# Minibinder design against a Dothideomycetes phage tail protein

The target is a phage tail protein from Dothideomycetes, possibly a single domain of it.

Target sequence: MSQKKKPSGASEIPILFTIGGSRHELFIISTASSYSDITSEIATLAASSPNCTESLSKYKKAGEEKVTEIKVKWAATARDAKIWPTSTILTEDNTEAVLMMIEKSGGLGRDVFEVRLEGQKGE

Starting binder: SILLILLIFAIIDAILEYIKNPLNKKIQKATKKVRYYGAKGNQEKKDKYMQRLMRLRKIKARINVRALPYRRMKRQTKRQIAQLQ

The predicted pose of the binder on its target:
Amino acid sequence: MSQKKKPSGASEIPILFTIGGSRHELFIISTASSYSDITSEIATLAASSPNCTESLSKYKKAGEEKVTEIKVKWAATARDAKIWPTSTILTEDNTEAVLMMIEKSGGLGRDVFEVRLEGQKGE
Amino acid sequence: SILLILLIFAIIDAILEYIKNPLNKKIQKATKKVRYYGAKGNQEKKDKYMQRLMRLRKIKARINVRALPYRRMKRQTKRQIAQLQ
């Protein structure tokens, strides 16, 4: 598969995130995205996406919830478990490296963001 | 001083947020318009707002690319400050 070459420092990658067992959404981010861009967009999607709101048993305005943690769940099938952990906490400092690793690994839905919101039981 | 350096980072971060917040709102609005006109079957307006959405995303990506050197420098500086404490 050939890709048209661009002298750009950024690519777009699709990311699946999950909140608990049933809330989820797919979105597209740039590999140049900051941590704050990622948390803000996830918070917006969590409040508005049918895949995030339909599973709520009681009405709640999730748009006021803040992302408190993002765990990157690394796909096990492509990685040596002796070296790679099952997950990595996304931080401001490692966002660039994490997004680069996801892009170089082919990306598509195999590495998942597990998200915690304010007011959820958490670590 | 360390406090002055941290204040400068806070100011730059606030400026970046100030620039990106209106852009984020326009992206959200364009996304809603694409959905609205898609549901109404108005392909002409759906395509119009889709093109606007793609332009806005490219602008945001360029801002983020241009901010990368700053974010890298901030990260390095904060690590150095942490070593002094």
């Amino acid at each position: 598969m050939s890709q048209k070459k661009k002298p750009s420092g950024a690519s777009e990658i699709p990311i699946l995130f999950t909140i608990g067992g049933s809330r989820h959404e797919l979105f597209i981010i740039s590999t140049a995205s900051s941590y704050s861009d990622i948390t803000s967009e996830i918070a917006t999607l969590a409040a508005s996406s049918p895949n995030c709101t339909e599973s709520l048993s009681k009405y709640k305005k999730a748009g006021e919830e803040k992302v408190t943690e993002i765990k990157v769940k690394w796909a096990a099938t492509a990685r040596d478990a002796k070296i790679w952990p099952t997950s990595t906490i996304l931080t401001e400092d490692n966002t660039e490296a994490v997004l680069m690793m996801i892009e170089k690994s082919g990306g598509l839905g195999r590495d998942v963001f597990e998200v915690r919101l304010e007011g959820q039981k958490g670590e | 001083s360390i406090l002055l350096i941290l204040l400068i980072f806070a100011i730059i971060d606030a400026i970046l947020e100030y620039i990106k917040n209106p852009l984020n709102k326009k992206i959200q609005k364009a996304t809603k318009k694409v959905r609205y006109y898609g549901a109404k079957g108005n392909q002409e307006k759906k395509d119009k707002y889709m093109q606007r959405l793609m332009r806005l995303r490219k602008i945001k990506a360029r801002i983020n690319v241009r901010a990368l050197p700053y974010r890298r420098m901030k990260r390095q500086t904060k690590r150095q400050i942490a070593q002094l404490q």

All structures and binding outcomes here are computed predictions, not measurements.

## 1. N64H and L68R

With N64H and L68R, the binder is predicted to be far outperformed by the parent sequence. In the parent's second helix, Asn64 hydrogen-bonds to target Asp37 and rests against Ala32 and Ser33, while Leu68 also touches Ala32. The mutant has no reliable pose, and the two mutations' effects cannot be separated.

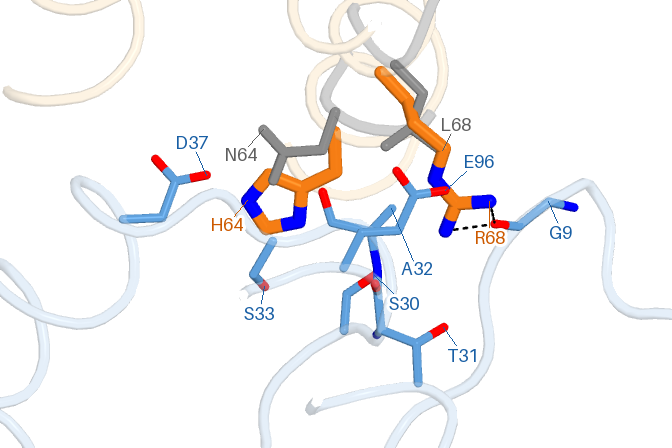
N64H and L68R near target Ala32, Ser33 and Asp37, with old side chains gray, new ones orange and target residues blue. Dashes in these pictures mark polar contacts in a single prediction; the text follows the consensus of the predictions, so the two can differ.

## 2. L68R

Consider L68R alone. Predicted affinity is about level with the parent sequence, which stays. Arg68 keeps leucine's contact with target Ala32, reaches Glu96 and hydrogen-bonds to the Gly9 backbone, but binder Arg75 loses its salt bridge to Glu96. These changes may cancel, and they cast suspicion on N64H in the previous mutant.

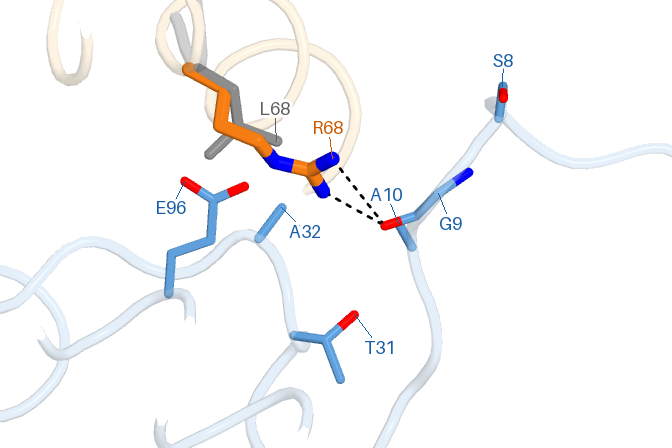
L68R with target Gly9, Ala32 and Glu96.

## 3. K20L and L23I

With K20L and L23I, the binder is expected to bind much less tightly. Both sit in the first helix, where Lys20 forms a salt bridge with target Asp37 and Leu23 makes no lasting contact. The mutant cannot be placed confidently. Losing the charge pair is a plausible cause, though L23I may contribute.

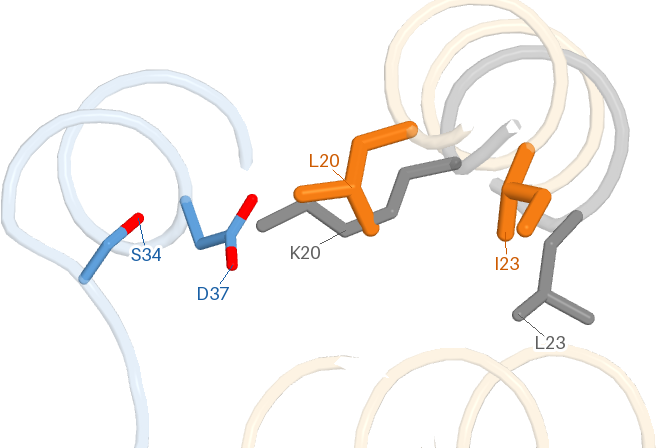
K20L and L23I with target Ser34 and Asp37.

## 4. R72Y

If R72Y goes ahead, the parent sequence is predicted to be the far better binder. Arg72, in the second helix, forms a salt bridge with target Glu96. The mutant has no dependable pose, suggesting that a neutral ring cannot replace this long, positive side chain.

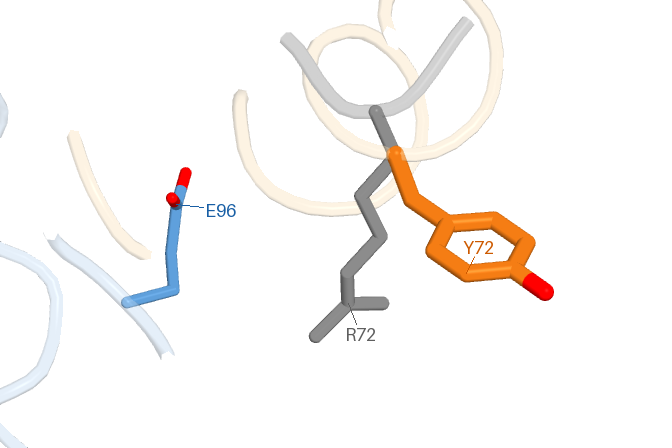
R72Y with target Glu96.

## 5. K60Y and R71F

Consider K60Y with R71F. Predicted affinity falls sharply. In the parent's second helix, Lys60 lies against target Asp37, while Arg71 hydrogen-bonds to the Ala32 backbone and touches Ser34. Phenylalanine cannot donate that bond, but the mutant's pose is too uncertain to blame either mutation.

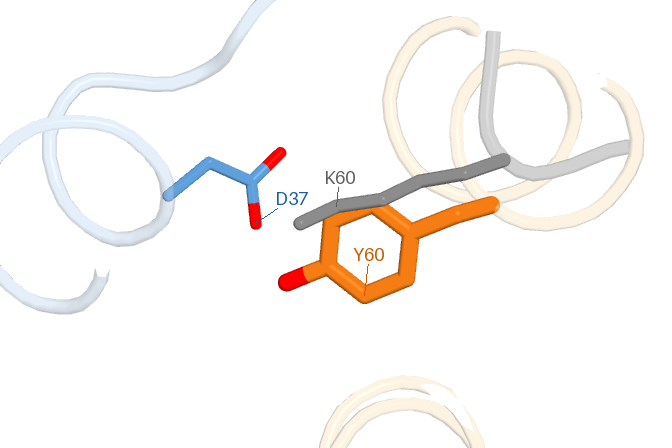
K60Y near target Asp37, with the mutant overlaid on the parent's pose.

## 6. R75Y

With R75Y, the binder is expected to bind less tightly. Tyr75 still rests on target Asp93 but lacks arginine's salt bridge to Glu96. Binder Glu17, Lys20 and Gln28 gain hydrogen bonds to target Ser36, Ser34 and Glu64, respectively, apparently without making up the loss.

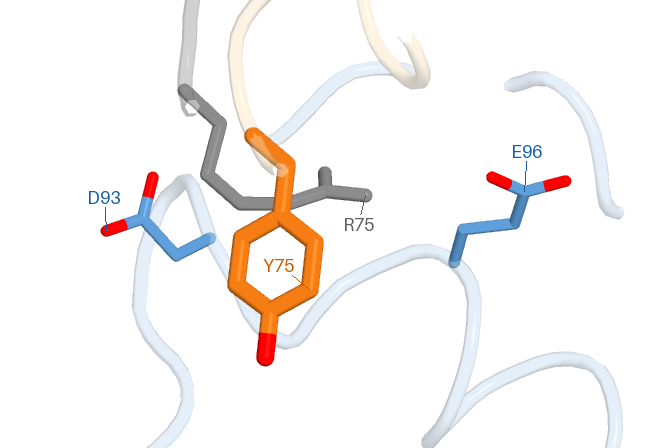
R75Y with target Asp93 and Glu96.

## 7. L68I and K74E

A mutant carrying L68I and K74E is predicted to fall far behind the parent sequence. Leu68 touches target Ala32, and Lys74 forms a salt bridge with Glu92. Glu74 might repel that partner, or isoleucine's branching might fit poorly. With no reliable pose, the cause stays open.

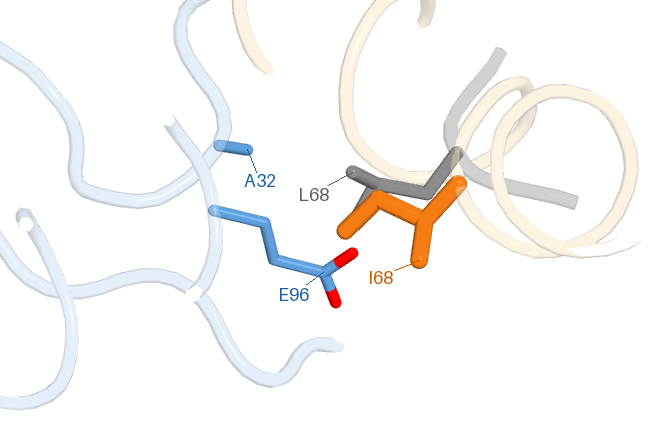
L68I with target Ala32 and Glu96.

## 8. K20R

Consider K20R. Predicted affinity drops steeply, and no confident placement emerges. Arginine keeps the charge that pairs Lys20 with target Asp37, so the contacts do not explain this result. Lysine's size or shape may matter too.

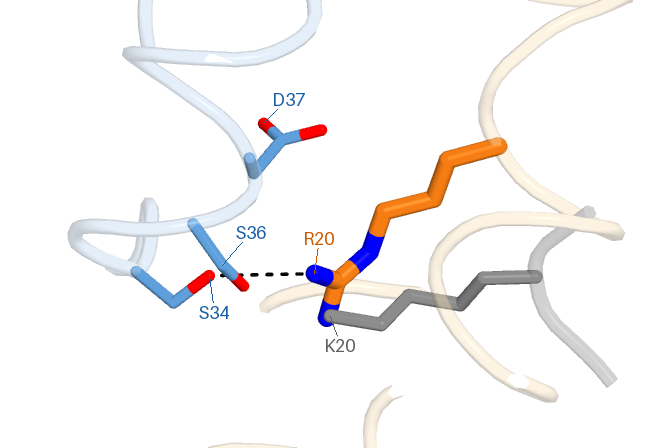
K20R with target Ser34, Ser36 and Asp37.

## 9. R57K

With R57K, the binder is expected to bind more tightly, and this mutant becomes the parent sequence. Arg57, in the second helix, has no steady partner, whereas Lys57 forms a salt bridge with target Glu41 and hydrogen-bonds to the Ile28 backbone. Its compact amine may suit this spot better. The pose also shifts, bringing binder Thr31 against target Thr44 and binder Arg35 against Ser48.

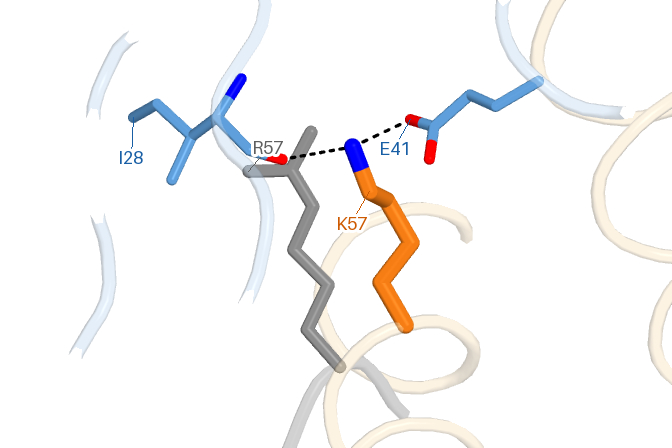
R57K with target Ile28 and Glu41.

## 10. K57D and V65I

If K57D and V65I go ahead, the parent sequence is predicted to remain the much better binder. Aspartate cannot reproduce Lys57's bonds to target Ile28 and Glu41, and would probably repel the latter. Binder Val65 only grazes target Ala10 and Ala32. The mutant has no trustworthy pose, with charge reversal the likelier cause.

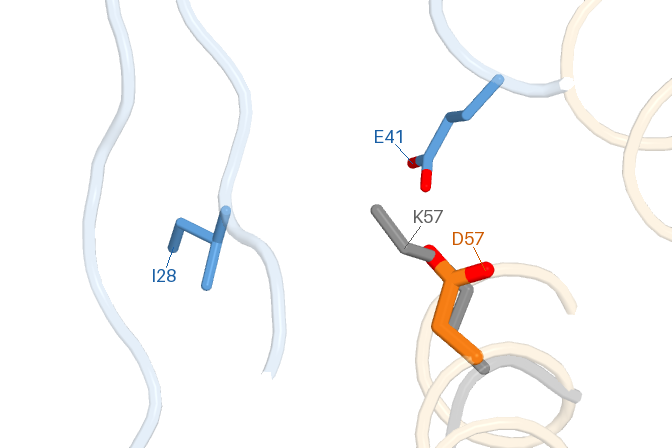
K57D near target Ile28 and Glu41, with the mutant overlaid on the parent's pose.

## 11. R72H and R75M

Consider R72H with R75M. Predicted affinity is greatly lowered. His72 hydrogen-bonds to target Glu96 and Met75 rests on Asp93, but the arginines' salt bridges to Glu96 are gone. Binder Lys20 gains a hydrogen bond to target Ser34. As with the tyrosine mutants at these positions, neutral contacts seem a poor substitute for charge.

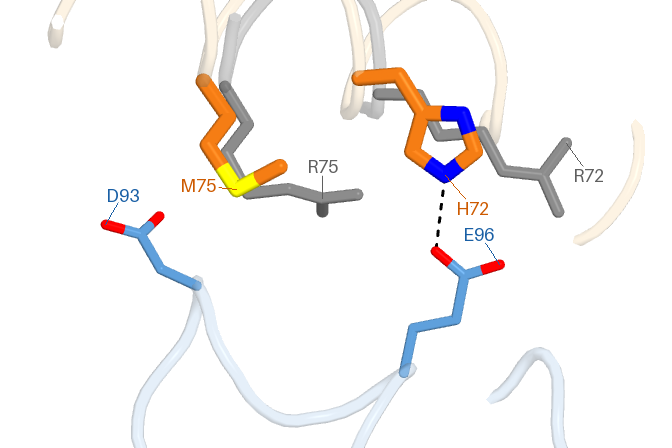
R72H and R75M with target Asp93 and Glu96.

## 12. R35Y and K60H

With R35Y and K60H, the binder is expected to bind much more tightly, and both mutations enter the parent sequence. In the first helix, Tyr35 keeps arginine's packing against target Ser48, Ser49 and Pro50 and adds Leu45. It trades hydrogen bonds to Thr53 and the Ser48 backbone for one to Glu25. The ring plausibly suits the nonpolar leucine and proline while its hydroxyl reaches the acid.

His60 replaces lysine's salt bridge to target Asp37 with a hydrogen bond, and binder Lys74 loses its bridge to Glu92. Neither mutation can take sole credit.

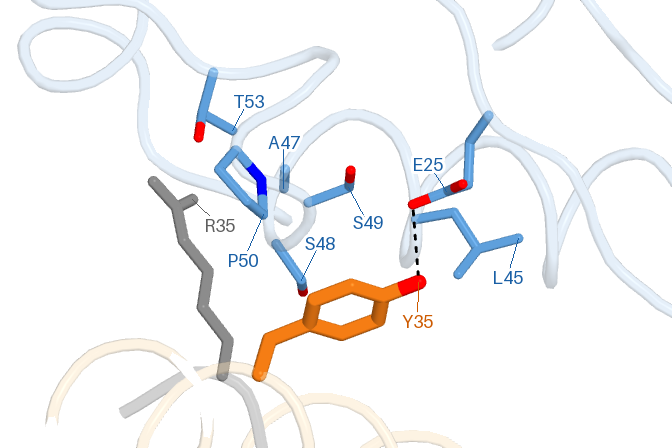
R35Y with target Glu25, Leu45, Ser48, Ser49 and Pro50.

## 13. K57R

With K57R, the binder is predicted to be outperformed by the parent sequence. Arg57 merely brushes target Ile28 and Glu41, losing lysine's backbone hydrogen bond and salt bridge. This agrees with mutant 9: positive charge alone seems insufficient here.

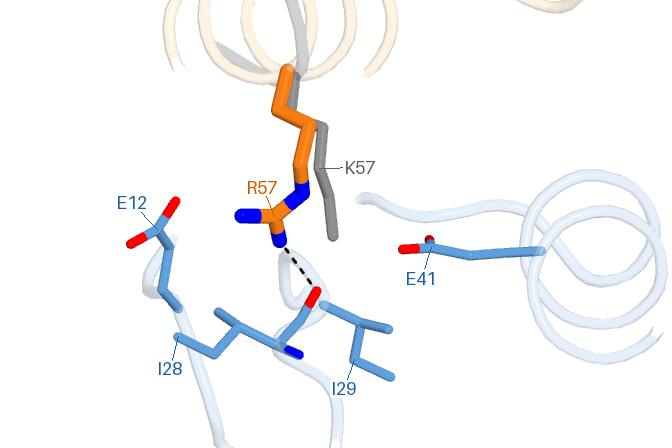
K57R with target Ile28 and Glu41.

## 14. R75E

Consider R75E. Relative to the parent sequence, predicted affinity is lowered. Glu75 still touches target Asp93 but cannot form arginine's salt bridge with Glu96. Tyrosine also loses that bridge, so the missing positive charge is a likely shared cause.

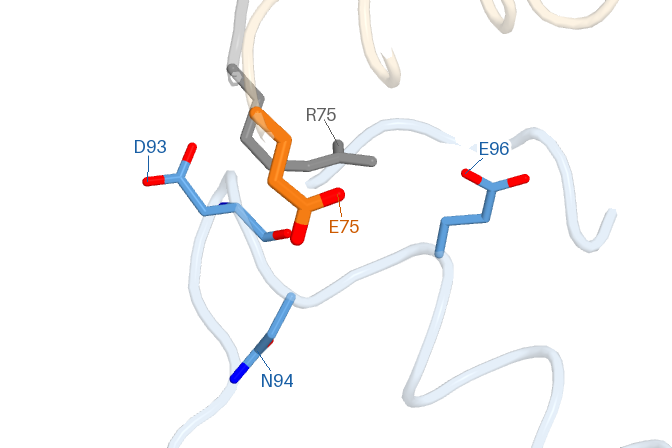
R75E with target Asp93, Asn94 and Glu96.

## 15. Y35R and L68R

With Y35R and L68R, the binder is expected to bind far less tightly. Arg35 regains its hydrogen bond to the target's Ser48 backbone but gives up tyrosine's contacts with Glu25 and Leu45. Arg68 leaves target Ala32 for Glu96 and the Gly9 backbone, and binder Arg71 loses its bond to the Ser33 backbone. L68R alone makes little difference in mutant 2, which points to the loss of Tyr35, although the parent has since changed.

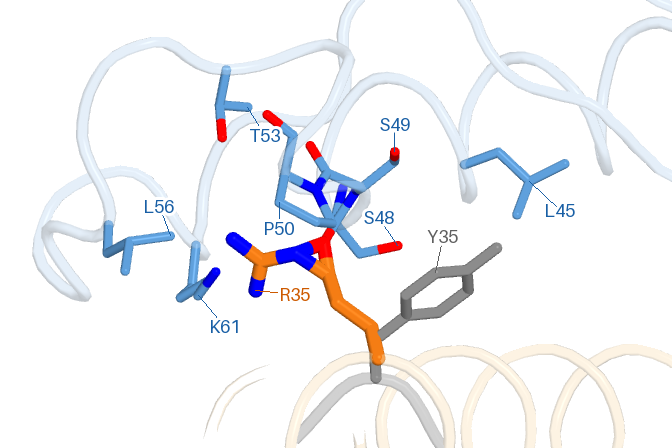
Y35R with target Leu45, Ser48, Ser49 and Pro50.

## 16. V65I

If V65I goes ahead, the parent sequence is predicted to be roughly matched, so it stays. Val65 skims target Pro7, Ala10 and Ala32, while the larger Ile65 settles against Ala10, and binder Leu68 gains contact with Glu96. The extra packing appears to add little. This tolerance supports K57D as the problem in mutant 10.

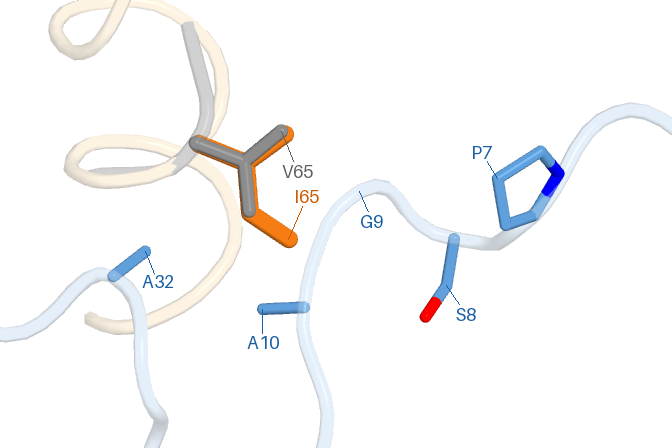
V65I with target Pro7, Ala10 and Ala32.

## Final design

The best design is mutant 12, carrying R35Y, K57K's predecessor change R57K, and K60H. It has a confidently modelled interface and is predicted to bind far better than the starting binder.

Final sequence: SILLILLIFAIIDAILEYIKNPLNKKIQKATKKVYYYGAKGNQEKKDKYMQRLMRLKKIHARINVRALPYRRMKRQTKRQIAQLQ

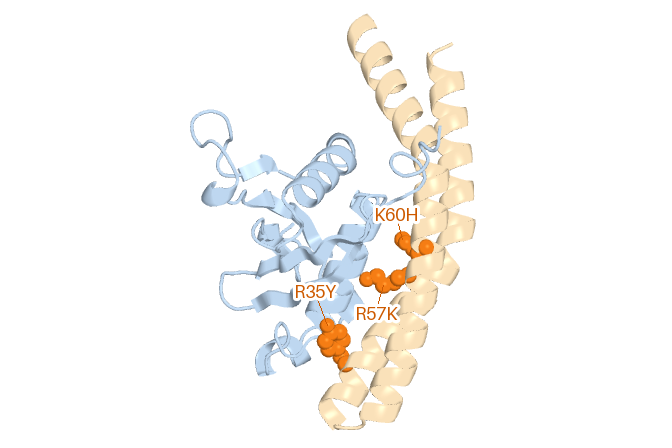
The final complex, with the target pale blue, the binder pale orange and side chains that differ from the start as orange spheres.

## What the target wants

The predictions favor positive side chains facing the target's acids: Lys20 at Asp37, Lys57 at Glu41 and the Ile28 backbone, and Arg72 and Arg75 at Glu96. They also favor Tyr35, covering target Leu45 and Pro50 and bonding to Glu25, though it is only introduced together with His60.

Binder His60 and Asn64 supply hydrogen bonds to target Asp37, and Arg71 bonds to the Ala32 and Ser33 backbone. Binder Gln28 and Thr31 rest on target Thr44. These roles are modelled but not tested singly. Position 65 tolerates isoleucine, and position 68 tolerates arginine in the starting binder.

The predictions argue against arginine at 20 or 57, despite its matching charge, and against removing the positive charge at 72 or 75 or reversing it at 57.